A tyrosine at the end of a helix marked this site on the DUF1858 domain-containing protein from Evtepia, amid aliphatic side chains and a few basic ones. The binder was a 119-residue nanobody, and its variants were ranked in rounds against the parent, the best design up to that point. All structures and binding effects here were computed, and none was measured.

Target sequence: MDLRNNQITVRELLADPKARQVLARQFPQVINRPIVAKSGSMTLDKAMKLGAAYVPKRVIQETLEELRRL

Starting nanobody: QVQLQESGGGLVQAGGSLRLSCAASGSIFSINGSGWYRQAPGKEREFVAAITDGGGPSYRDSVKGRFTISRDNAKNTVYLQMNSLKPEDTAVYYCAAVLVRDDYPELYWGQGTQVTVSS

A model of the two together, with the target as the first chain:
Amino acid sequence: MDLRNNQITVRELLADPKARQVLARQFPQVINRPIVAKSGSMTLDKAMKLGAAYVPKRVIQETLEELRRL
Amino acid sequence: QVQLQESGGGLVQAGGSLRLSCAASGSIFSINGSGWYRQAPGKEREFVAAITDGGGPSYRDSVKGRFTISRDNAKNTVYLQMNSLKPEDTAVYYCAAVLVRDDYPELYWGQGTQVTVSS
Repeated sequence: MDLRNNQITVRELLADPKARQVLARQFPQVINRPIVAKSGSMTLDKAMKLGAAYVPKRVIQETLEELRRL
Repeated sequence: QVQLQESGGGLVQAGGSLRLSCAASGSIFSINGSGWYRQAPGKEREFVAAITDGGGPSYRDSVKGRFTISRDNAKNTVYLQMNSLKPEDTAVYYCAAVLVRDDYPELYWGQGTQVTVSS
């Protein structure tokens, strides 16, 4: 899918069932937490920068690759 | 001023234990997600462990069963208990955390604490 240079929002990603499934698989410990529900307007770019507190860099890179292929 | 400060590093014999602490200071913060990274000289910083406000911990495979990450929300502190230490665990250990103030999340890094494991 088109990520618009990672400017796509978390809300837009969660509204896509396939994108939501990718995020749930790659970020299982955070996807259902209140911070995600409150961050709908956050861009993917910022969300990936915050991701360092949750997952290895490799998981972030794999997630971006999977989302681009959708 | 928001700060993360690591402590608890030092020199230890192989097979020994250390407990690292990462304390968040500054006005009115909560820790959402937090993790530990490490960097040995000449190597890239690598993920060690992470824990969220409601999720179970995750670990680098090479430390599973030896390291335990935990948190104390009342103290805004994250801990890394390191048991059965090996010389290859020698590195500077960094805390990373998403701190939330006024519903605004931001990532912060600590300054690092040295862990040296002698054979």

Numbering is sequential along each chain and follows no antibody scheme. In the starting model, target Tyr54 met binder Asn32 in CDR1, Ala50 and Thr52 in CDR2, and Val98 in CDR3. The binder's framework also took part, with Tyr37 against target Ala52 and Phe47 against target Val55 and Pro56.

## Round 1: E106W

E106W replaced a CDR3 glutamate that formed a salt bridge with target Lys46. The binder bearing it was predicted to stick to the target far worse than the parent. No reliable pose emerged, and the edit was dropped. Tryptophan cannot pair with a lysine's charge as a carboxylate does, and its bulk may have added to the cost.

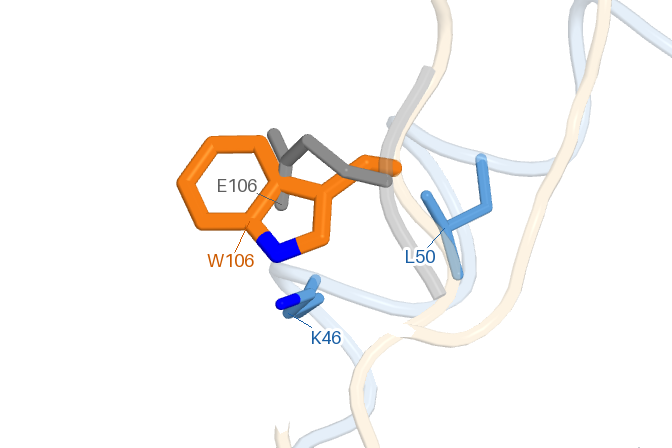
E106W beside target Lys46 and Leu50, with the old side chain in gray, the new one in orange and target residues in blue. In every panel, a dashed line is a polar contact in that particular model; the text follows the consensus of the predictions, so the two can differ.

## Round 2: P105A

P105A changed a CDR3 proline that rested on target Ile35 and Leu50 and hydrogen-bonded through its backbone to Lys46. Computed association was strongly disfavored relative to the parent. The variant could not be placed with confidence, so proline stayed. Its ring probably both covered the nonpolar patch and held the loop in shape.

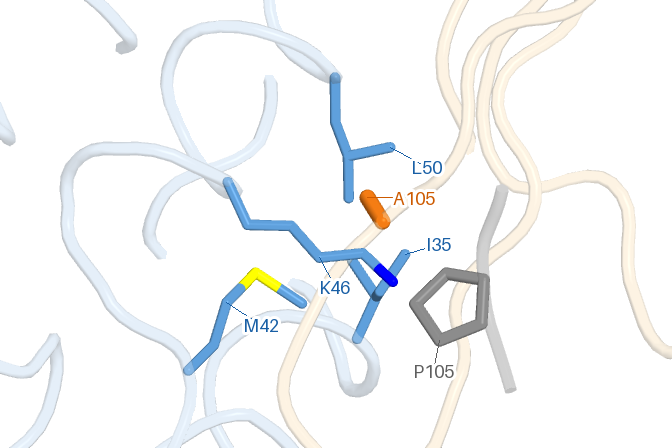
P105A with target Ile35, Met42, Lys46 and Leu50.

## Round 3: F29S, G33M and Y104D

F29S and G33M in CDR1 came with Y104D in CDR3. Binder Phe29 had no steady contact, Gly33 grazed target Ala53 and Tyr54, and Tyr104 grazed target Lys46. The modelled complex bound much less tightly than the parent's. Its geometry was uncertain, and the set was discarded. Methionine may have lacked room at position 33, but the three effects could not be separated.

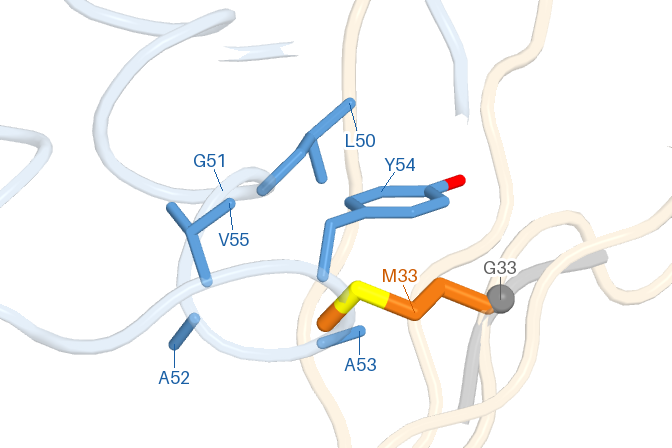
G33M with the target stretch from Leu50 to Val55.

## Round 4: V100Q

V100Q put a polar amide in place of a CDR3 valine that only brushed target Ile35. The variant's affinity was estimated to be higher than the parent's, and the edit was carried forward. Gln100 made no lasting target contact, so the contacts did not explain the gain. Glutamine may simply suit an exposed position better.

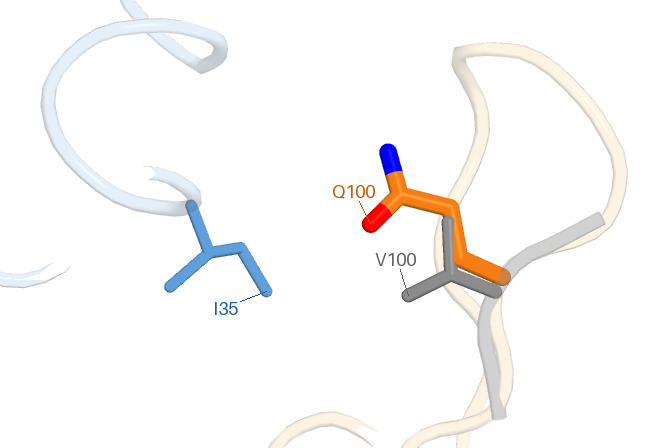
V100Q near target Ile35.

## Round 5: N32V, G56L and A96V

N32V, G56L and A96V added a branched nonpolar side chain to each CDR. Binder Asn32 had packed against target Ile35, while Gly56 and Ala96 lightly touched target Gln29 and Ala53, respectively. Together the edits produced far looser predicted binding than the parent showed. No dependable pose resulted, and none was kept. Loss of the asparagine's amide or crowding at either small residue could have been responsible.

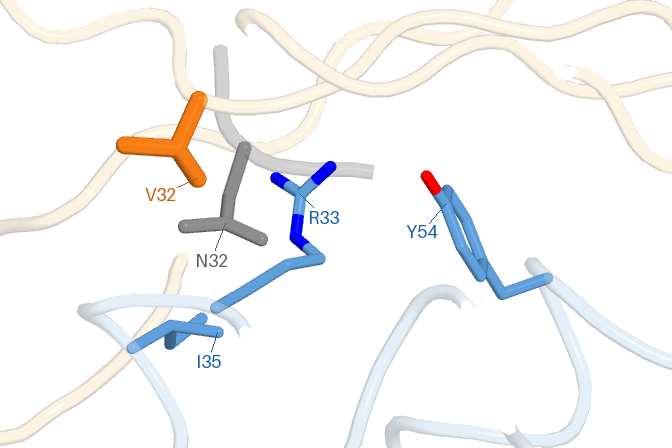
N32V with target Arg33, Ile35 and Tyr54.

## Round 6: G33L, A97E and L107D

G33L enlarged a glycine whose backbone now hydrogen-bonded to target Tyr54. A97E and L107D put acids in CDR3, where Ala97 skimmed target Ala53 and Leu107 packed against it. The substitutions reduced predicted affinity and were set aside. The binder took a different pose: Leu33 lay on target Tyr54, Glu97 had no steady partner, and Asp107 met target Pro56 and Lys57, hydrogen-bonding to the backbone of Lys57 and Arg58. The original arrangement may not have accommodated the added bulk and charge.

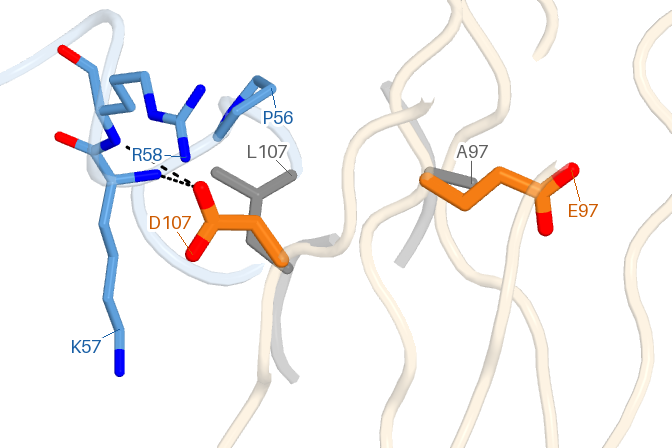
L107D and A97E with target Pro56, Lys57 and Arg58.

## Round 7: G33F, P57T and A97Y

G33F and A97Y introduced aromatic rings, and P57T changed CDR2. Binder Gly33 had its backbone bond to target Tyr54, while Pro57 and Ala97 made marginal contact with target Gln29 and Ala53, respectively. This binder was expected to stick far worse than the parent. It had no trustworthy pose and was not retained. Large rings replacing small residues were a plausible cause, though this round isolated nothing.

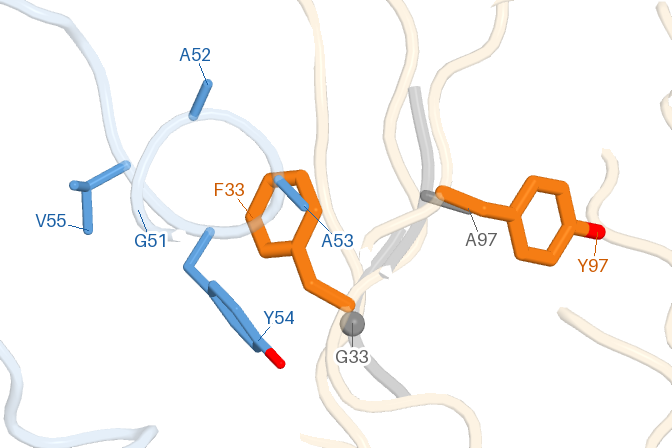
G33F and A97Y with the target stretch from Gly51 to Val55.

## Round 8: G33S

G33S alone added a small side chain to the glycine bonded to target Tyr54. Predicted association was heavily disfavored relative to the parent. With no clear pose for the variant, glycine stayed. Serine, methionine, leucine and phenylalanine had all appeared here in poorer variants, suggesting that the position needed glycine's backbone freedom or lack of bulk.

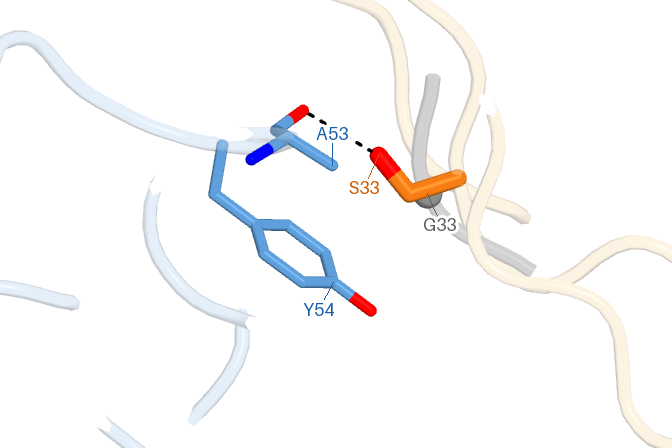
G33S beside target Ala53 and Tyr54.

## Round 9: P57T

P57T by itself replaced the CDR2 proline that grazed target Gln29. The complex was computed to bind more tightly than the parent's, and the edit joined V100Q. Thr57 still made only slight contact with Gln29, and binder Thr52 lost its packing on target Tyr54. No added contact accounted for the gain, though removing proline may have relaxed the backbone. The loss in round 7 therefore probably came from the aromatic edits.

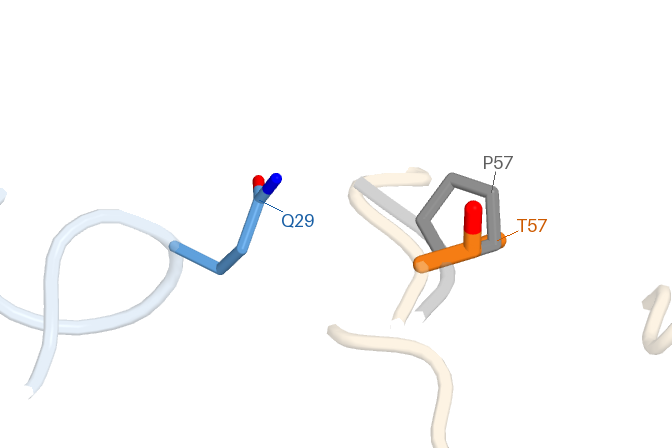
P57T near target Gln29.

## Round 10: S34A

S34A removed the hydroxyl from a CDR1 serine in light contact with target Ala53. Affinity was estimated to be much lower than the parent's. The variant had no reliable placement, and the parent stood. So faint a contact did not explain so large a loss.

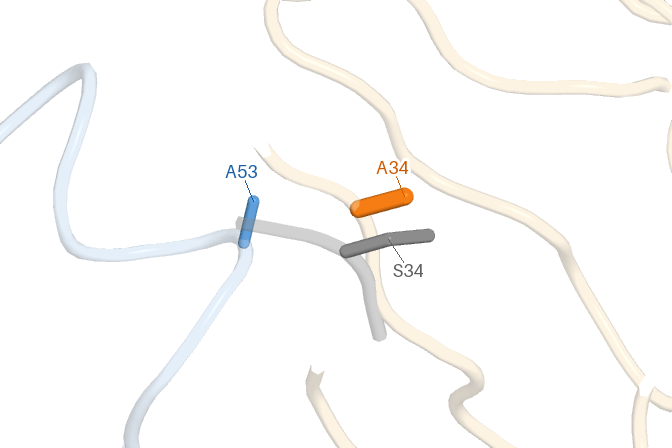
S34A beside target Ala53.

## Round 11: I28S, S34A and R101V

S34A returned with I28S in CDR1 and R101V in CDR3. Binder Ser34 brushed target Ala53, while Ile28 and Arg101 had no steady contacts. Compared with the parent, the combination produced tighter predicted binding, and all three edits were carried forward.

Ala34 still brushed Ala53, the other two positions remained without partners, and binder Tyr37 lost its hydrogen bond to the backbone of target Val55. The contacts did not explain the reversal from round 10, but the effect of S34A evidently depended on one or both companions. Altered loop shape or less positive charge near a basic site might have contributed.

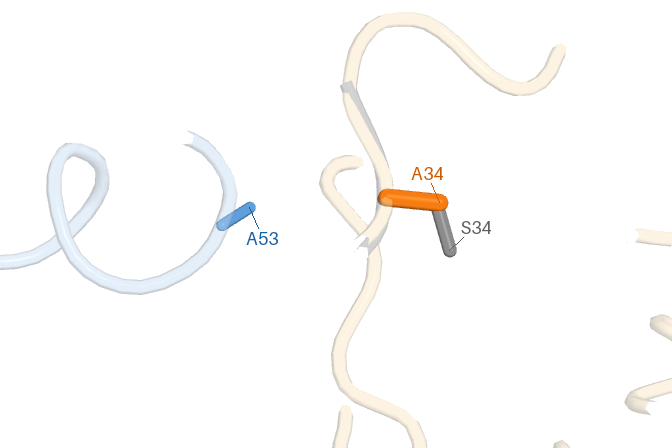
S34A, one of this round's three edits, beside target Ala53.

## Round 12: P105Q

P105Q replaced the proline that now lay against target Ile35, Met42 and Leu50 and kept its backbone bond to Lys46. The substitution sharply reduced predicted affinity. No convincing pose was found, and the edit was dropped. Since both a smaller residue and a longer polar one fared badly, the compact, rigid ring was probably what mattered.

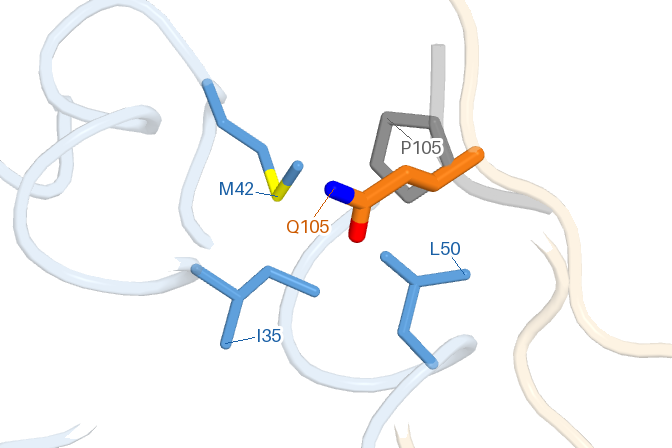
P105Q with target Ile35, Met42 and Leu50.

## Round 13: D103Y

D103Y exchanged a CDR3 aspartate, salt-bridged to target Lys38, for a neutral aromatic residue. The binder bearing it was predicted to hold the target far more weakly than the parent. Its pose was unresolved, and aspartate stayed. As in round 1, the likely cost was taking an acid away from a target lysine, perhaps compounded by bulk.

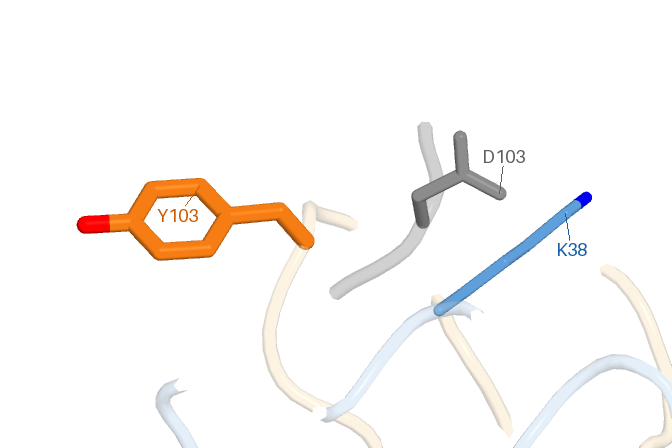
D103Y near target Lys38.

## Round 14: A97V

A97V enlarged the CDR3 alanine that skimmed target Ala53. Modelled association was disfavored relative to the parent, so the edit was not kept. Val97 had no steady target contact, although binder Tyr37 regained its bond to the backbone of target Val55. Branching at the base of CDR3 may have disturbed the loop by more than that bond repaid.

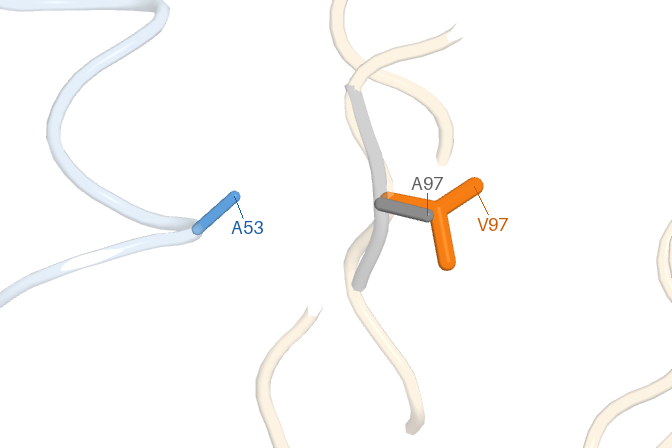
A97V near target Ala53.

## Round 15: T57S

T57S removed a methyl group from the CDR2 threonine, whose backbone hydrogen-bonded to target Gln29 in this parent. The complex was predicted to bind about as tightly as the parent's, and threonine was retained. Ser57 only grazed Gln29, suggesting that neither the methyl nor that bond counted for much.

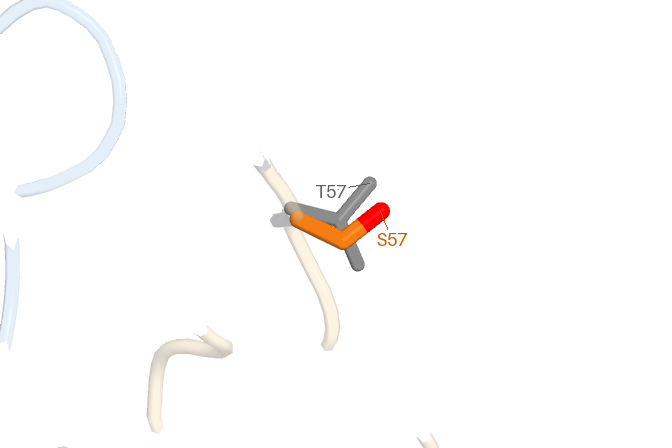
T57S, with no target residue close enough to be drawn.

## Round 16: V98I

V98I added one carbon to the CDR3 valine seated on target Leu50 and Tyr54. The variant's affinity was estimated to be far below the parent's, and valine stayed. The pose shifted, with Ile98 touching target Ile35, Val36 and Leu50 but no longer Tyr54. The space probably fitted valine too closely to accept anything longer.

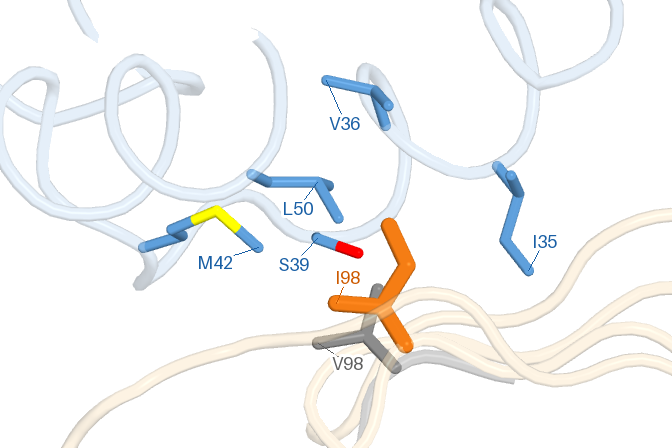
V98I with target Ile35, Val36, Ser39, Met42 and Leu50.

## The best design and what the target favored

The round 11 variant ranked highest, with predicted binding far better than that of the start. It carried I28S, S34A, P57T, V100Q and R101V.

Final nanobody: QVQLQESGGGLVQAGGSLRLSCAASGSSFSINGAGWYRQAPGKEREFVAAITDGGGTSYRDSVKGRFTISRDNAKNTVYLQMNSLKPEDTAVYYCAAVLQVDDYPELYWGQGTQVTVSS

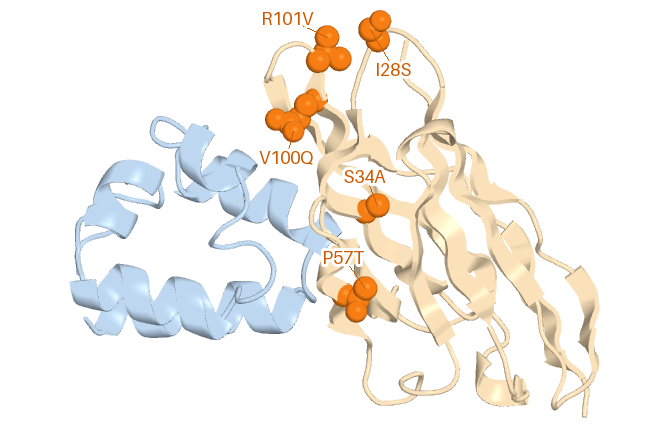
The whole final complex, with the target in pale blue, the binder in pale orange and the side chains that differ from the start as orange spheres.

The final interface was modelled with confidence and centered on target Tyr54. Binder Asn32 and the Gly33 backbone hydrogen-bonded to it, Ser58 bonded to its backbone, and Ala50 and Val98 packed against it. Framework Tyr37 and Phe47 covered target Ala52, Val55 and Pro56. In CDR2, Thr52 and Thr57 met target Gln29, and Asp53 paired with target Arg33. Several of these contacts were never tested by an edit.

The predicted gains came from the margins: threonine or serine in place of proline at binder position 57, glutamine at 100, and Ser28, Ala34 and Val101 as a set. At the core, the predictions favored glycine at 33, alanine at 97, valine at 98, and proline at 105 over the target's Ile35, Met42 and Leu50 patch. They also favored acids at 103 and 106, facing target Lys38 and Lys46. They argued against trading those acids for aromatic rings, replacing Pro105, making S34A alone, or adding bulk beside target Ala53 and Tyr54.